Researcher: A methionine juts from a helix of our target, the TY-Chap central domain-containing protein from Bacteroidales, and a designed antibody Fv sits against it.

The target sequence is: MTRHEMVVSVLQSLGFKPQIDDEGDIFIRYQMKTFYVMGSSSDDEDYLVVVFPQMYEVNEGEETKVLAVCNKITREIKLAKVYIDQTLKNVSAGCEFYYNGEESLKTCLDKAIEILGMVRLTFIKTMRSFD

The starting design is: VH: QVQLQQSGAELVRPGTSVKMSCKAAGYDIKYYYTGWIKQRPGHGLEWIGDISALDGETNYNEKFKVKATLTADTSSVTAYMQLSSLTSEDSAIYYCTRSRDGLIDYWGQGTLVTVSA VL: DIVMTQSPSSLAMSVGQKVTLSCKSSQSVTFELMDLDFLAWYQQKPGQSPKMLVYFASYRQSGVPDRFIGSGSGTDFTLTISSVQAEDLADYFCQQALQLPYTFGAGTKLELK

Backbone model:
């Protein structure tokens, strides 16, 4: 069973409906959010990242505040990496992990999706606290 | 400016069906569910369910899963709710809502449904 | 389903008085890992649609006067109106947004003497 096949199978066992995009990347829709499950380009079989792309659009003039909030959440919330993407216009989040076998993968995916499902709300709350 | 424009009041007979609409404008629909809330005097507010106008994904309150059918037309950004097998218990004001993560930050004006023999 | 219990069911107050509305949930509506309170308060004036006053238990929606103060966590929440105005005549509802189905309290009717 390939990593790709194992990820799809595990996501289905967790109750998600994984799909594959034109680039071959696995994604799920969850509560109006799109999460991608991606590997490394180096064929590192034991590494995955779950990505929540473009969870917040950065408005002009708020860049410094957004960076401070990204830093705070990344520092304080387990597994969460929150960052402004390369366009400098969007905030994305990710949870990275190494896993060992299917049961480990299931635990890691389940936790990563739980965290990413709440991270936008944490971001909005934290943005409000800097006012 | 956010708009949720609901269709007009309905006077209908028991045993029939009714379909109401909620046209959305003024916001990015990819982030929000369109929800439906029932309000009767003395019964408070009841969440019926919600639907994405982007892809038709739905969530239903199990109490209403047989009674209500939610659909959407992405091109017109319009959500629909059909109520079937109407009884007097279905006489209510029905609100459509804009929600994100269960929080409702905008409510339509409501559609009054009166079920009368 | 999470049951939301509001008290009192109705309340009569004079302009300028402080009012406190209670909302209790049958189980916690706080996501502890990230300290998020999935509790909102809505106001419905006679003949109007509801509108959001407070989200995340304590954050006022844009345009809501400072006299509306939400507080609480877990299962016990309050909405305080620090100095009631004549325009505050309305029904007030709490709602949990932690899990499906989303549920509302039965409401508190605020009447002015």
């Amino acid at each position: 069973m390939t990593r790709h096949e194992m990820v799809v199978s595990v996501l289905q066992s967790l109750g998600f409906k994984p799909q594959i995009d034109d680039e071959g990347d696995i994604f799920i829709r969850y509560q109006m959010k799109t999460f991608y499950v991606m590997g490394s380009s180096s064929d590192d079989e034991d590494y995955l990242v779950v990505v929540f792309p473009q969870m917040y659009e950065v408005n002009e003039g708020e860049e410094t505040k957004v960076l401070a909030v990204c830093n705070k959440i990344t520092r304080e919330i387990k597994l969460a990496k929150v960052y402004i993407d390369q366009t400098l216009k969007n905030v994305s989040a990710g949870c990275e992990f190494y896993y060992n076998g299917e049961e480990s993968l299931k635990t890691c995916l389940d936790k990563a999706i739980e965290i990413l499902g709440m991270v936008r709300l944490t971001f909005i709350k934290t943005m409000r606290s800097f006012d | 400016q956010v708009q949720l424009q609901q269709s007009g009041a309905e006077l209908v007979r028991p045993g029939t069906s009714v379909k109401m609409s909620c046209k959305a404008a003024g916001y990015d629909i990819k982030y929000y569910y369109t929800g439906w809330i029932k309000q009767r005097p003395g019964h408070g507010l009841e969440w019926i369910g919600d639907i994405s106008a982007l892809d038709g994904e739905t969530n239903y309150n199990e109490k209403f899963k047989v009674k209500a059918t939610l659909t959407a037309d992405t091109s017109s950004v319009t959500a629909y709710m059909q109520l079937s097998s109407l009884t007097s218990e279905d006489s209510a004001i029905y609100y459509c809502t804009r929600s994100r993560d269960g929080l409702i930050d905008y409510w339509g004006q409501g559609t009054l449904v009166t079920v009368s023999a | 389903d999470i049951v939301m219990t509001q008290s009192p069911s109705s309340l009569a107050m004079s302009v300028g008085q402080k009012v406190t509305l209670s909302c209790k949930s049958s189980q916690s509506v706080t996501f502890e890992l990230m300290d998020l309170d999935f509790l909102a308060w809505y106001q419905q004036k006679p003949g109007q649609s509801p509108k959001m006053l407070v989200y995340f238990a304590s954050y006022r929606q844009s345009g809501v006067p400072d006299r509306f103060i939400g507080s609480g966590s877990g299962t016990d929440f309050t909405l305080t109106i620090s100095s009631v105005q004549a325009e505050d005549l309305a029904d007030y509802f709490c709602q949990q947004a932690l899990q499906l189905p989303y549920t509302f309290g039965a409401g508190t009717k605020l009447e002015l003497k």

Numbering runs sequentially along each chain. How do they meet?

Modeller: The structures and binding effects here are computed, and however believable, none is a measurement. Light-chain CDR-L1 covers target Met118 and Leu121, while CDR-L2 reaches Lys125 and Arg128 further along that helix. The heavy chain touches target Met32 and forms salt bridges with Arg29, Lys33 and Arg120.

Researcher: What does heavy-chain Tyr31Phe + Ile104Phe do?

Modeller: Predicted binding is about the same, so the starting design remains the current lead. Heavy-chain residue 31 in CDR-H1 only grazes target Met32, with or without its hydroxyl. Neither side chain at heavy-chain 104 in CDR-H3 makes lasting contact with the target.

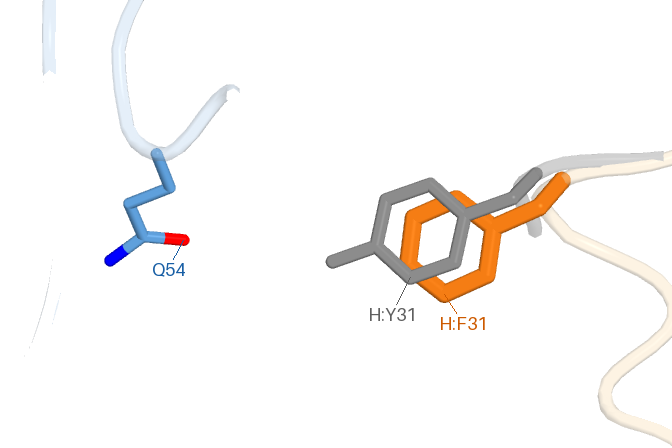
Heavy-chain Tyr31Phe near target Gln54, with the old side chain gray, the new one orange and the target blue. Here and below, any dashes link polar atoms that lie close in one sampled model; the description keeps to bonds found in a majority of the models.

Researcher: And heavy-chain Ser52Leu + Asp101Tyr with light-chain Phe31Leu?

Modeller: Predicted binding is much weaker. In the current lead, heavy-chain Asp101 pairs with target Lys33 and Arg120, heavy-chain Ser52 touches Met32, and light-chain Phe31 rests on Glu114 and Met118. The variant has no reliable pose. Losing the acid between two positive charges is a plausible cause, though the other changes may contribute.

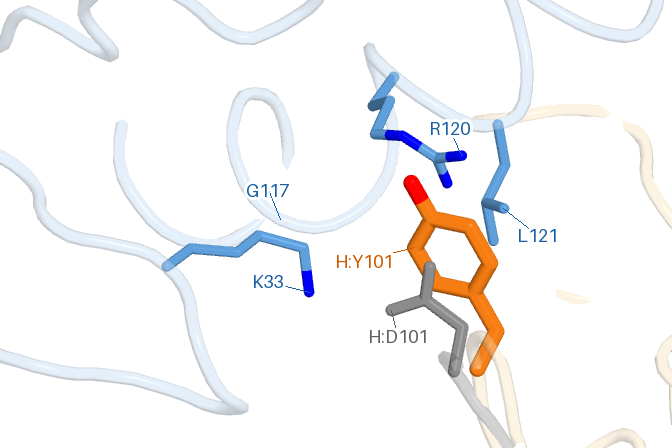
Heavy-chain Asp101Tyr, overlaid on the earlier pose, with target Lys33, Arg120 and Leu121.

Researcher: What about heavy-chain Tyr31Phe + Tyr33His with light-chain Asp35Glu?

Modeller: It underperforms in silico. Heavy-chain Tyr33 lies against target Gln31 and Met32, and light-chain Asp35 holds Lys125 through a salt bridge and a backbone hydrogen bond. A smaller ring or a longer acid might fit less well, but the variant's placement is too uncertain to tell.

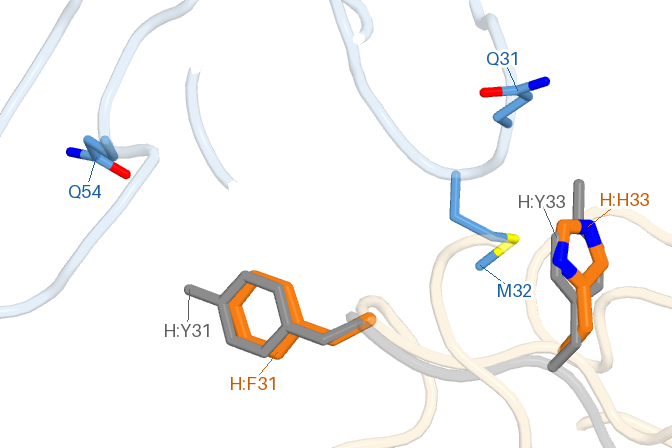
Heavy-chain Tyr31Phe + Tyr33His with target Gln31, Met32 and Gln54.

Researcher: How does light-chain Phe31Ile + Phe38Tyr + Phe56Lys fare?

Modeller: It underperforms heavily in silico. The original rings line the target helix: light-chain Phe31 on Glu114 and Met118, Phe38 on Met118 and Leu121, and Phe56 on Leu121 and Lys125. The new contacts are unresolved. A hydroxyl may suit this greasy patch poorly, and the new lysine could repel target Lys125.

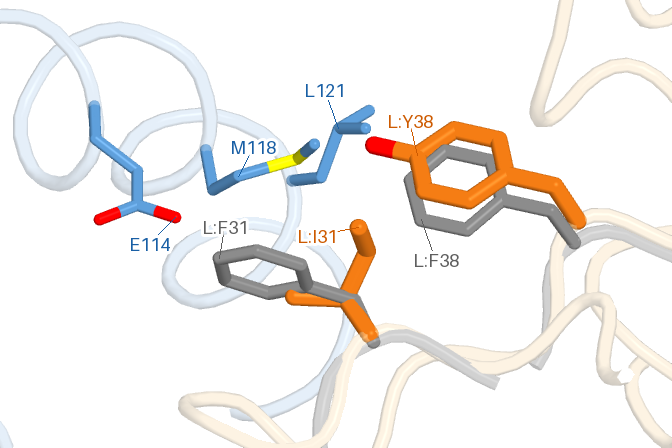
Light-chain Phe31Ile + Phe38Tyr, overlaid on the earlier pose, with target Glu114, Met118 and Leu121.

Researcher: And heavy-chain Tyr31Val + Tyr33Met with light-chain Phe38Tyr?

Modeller: Predicted binding is again far weaker. The heavy chain gives up its rings near target Met32, and the light chain adds a hydroxyl where it covers Met118 and Leu121. No dependable pose emerges. Both variants with light-chain Phe38Tyr fall sharply, which makes it suspect without isolating it.

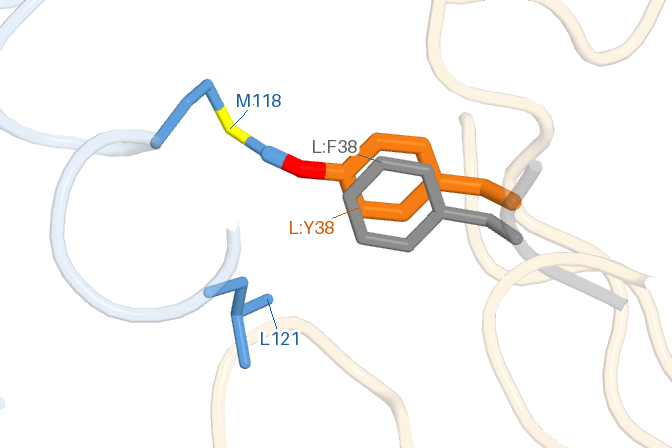
Light-chain Phe38Tyr with target Met118 and Leu121.

Researcher: What happens with heavy-chain Tyr33Leu and light-chain Leu36Glu + Phe56Asp?

Modeller: They give much weaker predicted binding. Light-chain Leu36 and Phe56 both cover target Leu121, and heavy-chain Tyr33 leans on Gln31 and Met32. The variant cannot be placed reliably, but acids are costly to strip of water and probably make poor partners for a leucine.

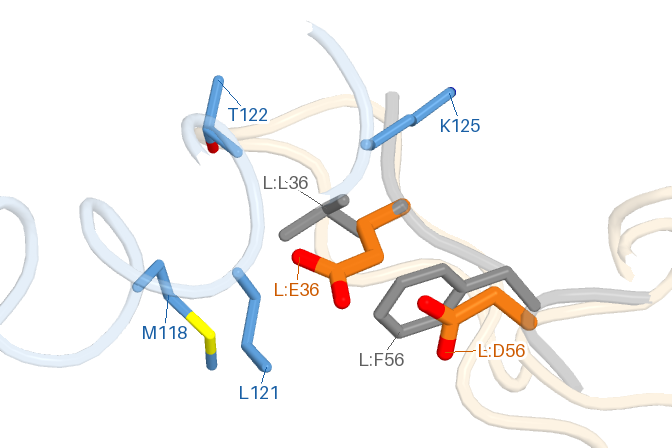
Light-chain Leu36Glu + Phe56Asp, overlaid on the earlier pose, with target Met118, Leu121 and Lys125.

Researcher: And heavy-chain Tyr31Phe with light-chain Asp35Glu + Leu36Met?

Modeller: That underperforms by a wide margin in silico. Light-chain Asp35 pairs with target Lys125, and light-chain Leu36 fits against Met118 and Leu121. Their replacements keep the chemistry but are longer, and their contacts are unknown. Since heavy-chain Tyr31Phe is tolerated in the first variant, I suspect the altered shape of CDR-L1.

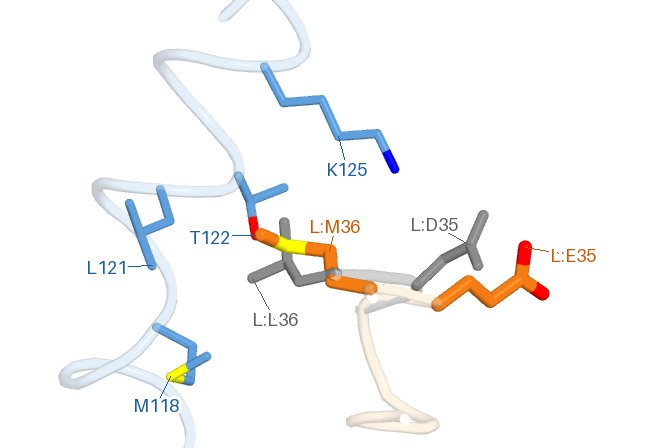
Light-chain Asp35Glu + Leu36Met with target Met118, Leu121 and Lys125.

Researcher: What about heavy-chain Tyr31Leu + Leu54Gln with light-chain Tyr59Glu?

Modeller: It is roughly level with the current lead in silico and is not kept. The pose shifts, engaging previously marginal positions: heavy-chain Leu31 meets target Pro53 and Gln54, while heavy-chain Gln54 touches target Phe27 and hydrogen-bonds to Tyr36. Light-chain Glu59 forms a salt bridge with target Arg128 but lacks the tyrosine's contact with Lys125. Heavy-chain Asp101 also loses its bridge to target Lys33, so gains and losses may cancel.

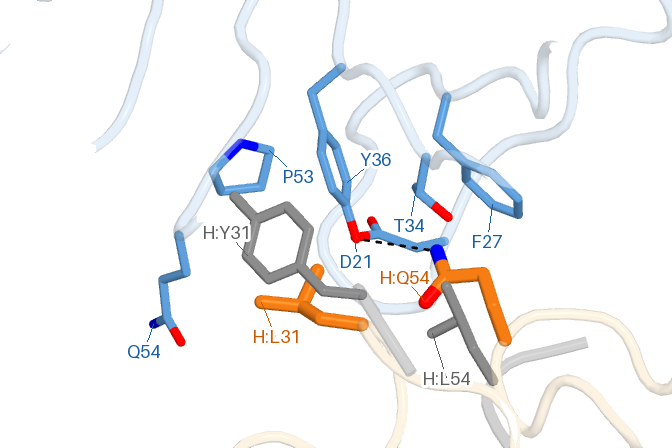
Heavy-chain Tyr31Leu + Leu54Gln with target Phe27, Tyr36, Pro53 and Gln54, the old binder overlaid on the new pose.

Researcher: And heavy-chain Ile29Asp + Asp55Trp with light-chain Tyr59Trp?

Modeller: Predicted binding is far weaker. Heavy-chain Asp55 in CDR-H2 has a salt bridge with target Arg29 that tryptophan cannot make. Light-chain Tyr59 lies along target Lys125 and Arg128, where more bulk may not fit. Heavy-chain Ile29 hardly reaches the target, though a charge there could disturb its loop. Without a trustworthy pose, these remain guesses.

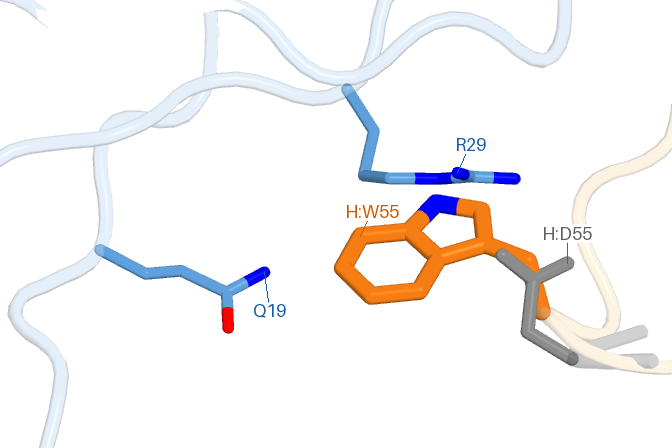
Heavy-chain Asp55Trp, overlaid on the earlier pose, with target Gln19 and Arg29.

Researcher: How about heavy-chain Tyr33Phe + Ser52Asn + Asp101Asn?

Modeller: In silico it underperforms severely. Heavy-chain Tyr33 and Ser52 both touch target Met32, and the variant's contacts cannot be read. Asparagine at heavy-chain 101 keeps the shape but drops the charge that pairs with target Lys33 and Arg120. Taken with the Asp101Tyr variant, this suggests the charge matters.

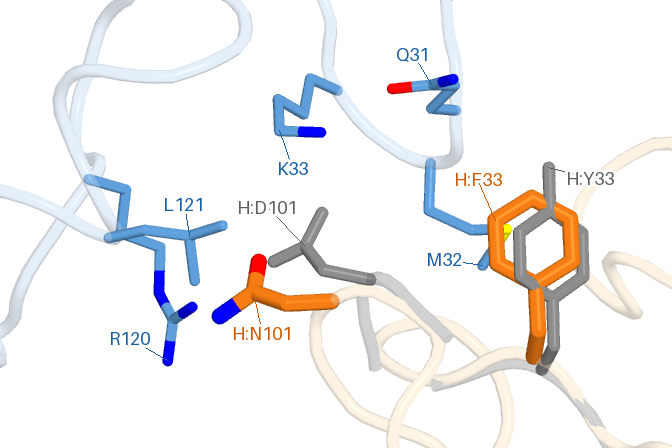
Heavy-chain Tyr33Phe + Asp101Asn, overlaid on the earlier pose, with target Met32, Lys33 and Arg120.

Researcher: And light-chain Leu33Phe + Leu36Gly + Phe56Val?

Modeller: Predicted binding is weaker. Light-chain Leu33 touches target Ile115, while light-chain Leu36 and Phe56 flank target Leu121. Glycine and valine would probably leave that leucine less covered, although there is no settled pose to show it.

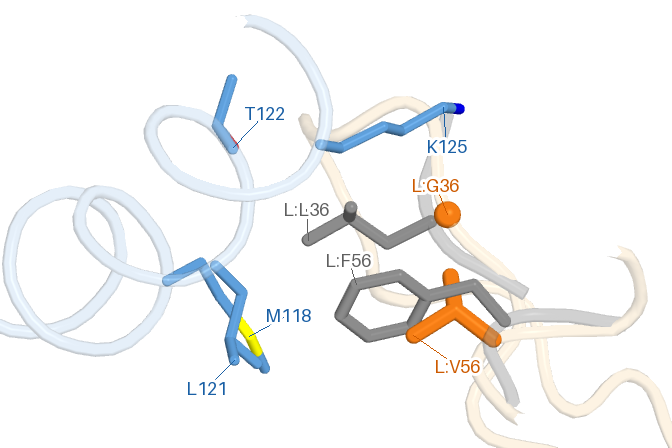
Light-chain Leu36Gly + Phe56Val, overlaid on the earlier pose, with target Met118, Leu121 and Lys125.

Researcher: What about heavy-chain Tyr31Phe with light-chain Met34Ile + Leu98Ile?

Modeller: Predicted binding is much stronger, and this becomes the current lead. Light-chain Met34 touches target Ile77, Ile115, Met118 and Val119. In a shifted pose, its replacement sits on Met118, Leu121 and Thr122, with its backbone hydrogen-bonded to Lys125. Heavy-chain residue 31 goes from grazing target Met32 to resting on Tyr36, Pro53 and Gln54, and heavy-chain Tyr33 and Ser52 gain hydrogen bonds to Arg29. Light-chain residue 98 stays out of steady contact. The new seating apparently outweighs a lost salt bridge to target Lys33, but no single change can take the credit.

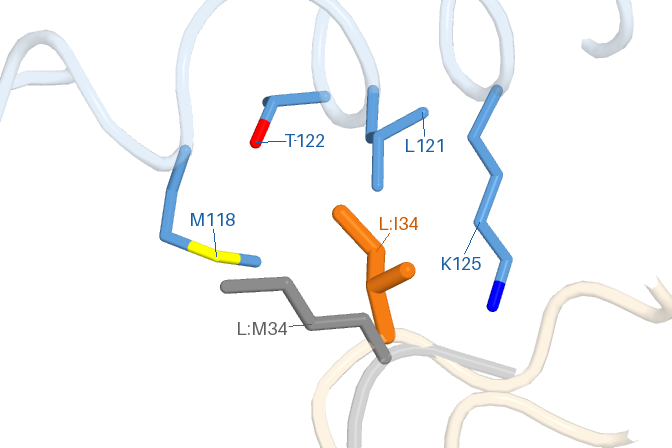
Light-chain Met34Ile with target Met118, Leu121, Thr122 and Lys125, the old binder overlaid on the new pose.

Researcher: And heavy-chain Ser52Asn with light-chain Leu33Lys + Leu100Phe?

Modeller: It outperforms the current lead in silico, and all three changes carry forward. Light-chain Phe100 in CDR-L3 reaches target Met32, where leucine has no stable contact. Heavy-chain Asn52 rests against target Arg29 in place of serine's hydrogen bond, and light-chain Lys33 touches Met118 as leucine does. The added ring may help, as may heavy-chain Arg100 settling onto target Met55.

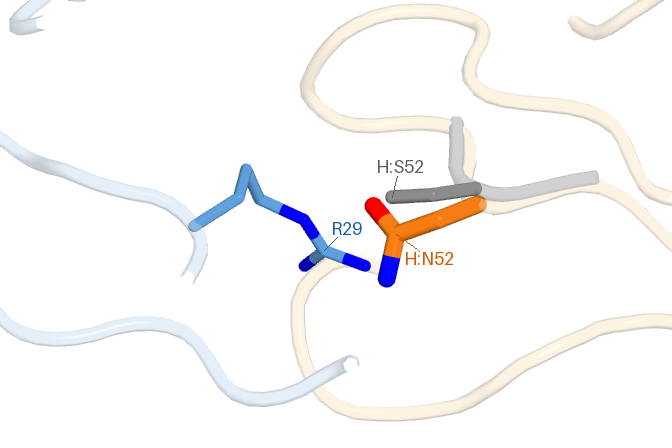
Heavy-chain Ser52Asn with target Arg29.

Researcher: What does heavy-chain Glu57Asp + Ile104Phe do?

Modeller: Stronger predicted binding makes it the current lead. Heavy-chain Glu57 has a salt bridge with target Arg29, whereas the shorter aspartate only lies against it. Heavy-chain residue 104 has no persistent target contact either way. The contacts do not explain this gain.

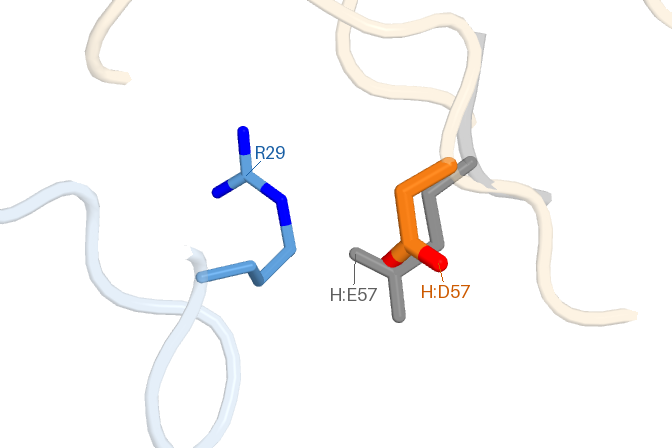
Heavy-chain Glu57Asp with target Arg29.

Researcher: And heavy-chain Phe104Ile with light-chain Lys33Leu + Ile34Met?

Modeller: These reversions underperform in silico and are dropped. Light-chain residue 33 still touches target Met118, light-chain Met34 keeps isoleucine's partners, and heavy-chain 104 remains unengaged. At least one replaced residue seems useful, perhaps by shaping a loop, but the contacts cannot say which.

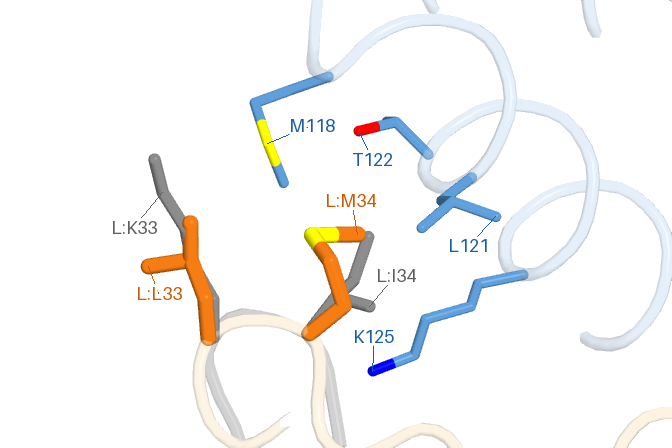
Light-chain Lys33Leu + Ile34Met with target Met118, Leu121, Thr122 and Lys125.

Researcher: Which design is best overall?

Modeller: The one with heavy-chain Tyr31Phe + Ser52Asn + Glu57Asp + Ile104Phe and light-chain Leu33Lys + Met34Ile + Leu98Ile + Leu100Phe. Its predicted binding is far stronger than the starting design's, and its interface is confidently modelled.

Its sequence is: VH: QVQLQQSGAELVRPGTSVKMSCKAAGYDIKFYYTGWIKQRPGHGLEWIGDINALDGDTNYNEKFKVKATLTADTSSVTAYMQLSSLTSEDSAIYYCTRSRDGLFDYWGQGTLVTVSA VL: DIVMTQSPSSLAMSVGQKVTLSCKSSQSVTFEKIDLDFLAWYQQKPGQSPKMLVYFASYRQSGVPDRFIGSGSGTDFTLTISSVQAEDLADYFCQQAIQFPYTFGAGTKLELK

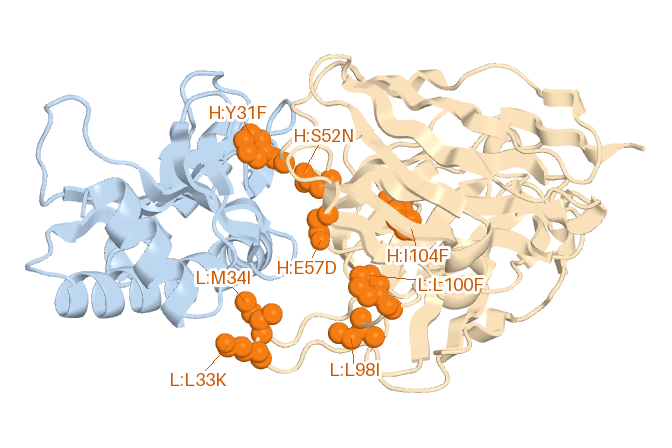
The final complex, with the target pale blue, the binder pale orange and side chains that differ from the start as orange spheres.

Researcher: So what does this target want from a binder?

Modeller: The predictions favor hydrophobic cover over target Met118, Leu121 and Ile124, supplied by light-chain Phe31, Ile34, Leu36, Phe38 and Phe56, with light-chain Tyr59 against target Arg128. They also favor matched charges: heavy-chain Asp55 with target Arg29, heavy-chain Asp101 with target Arg120, and heavy-chain Arg98 with target Glu57. Rings complete the fit, with heavy-chain Phe31 on target Tyr36 and Pro53, and heavy-chain Tyr33 and light-chain Phe100 on target Met32.

Because the changes come in groups, the cautions are inferences. The predictions disfavor making light-chain 36, 38 or 56 more polar, shrinking light-chain 36 or 56, lengthening light-chain Asp35, replacing heavy-chain Tyr33, and removing the acids at heavy-chain 55 and 101.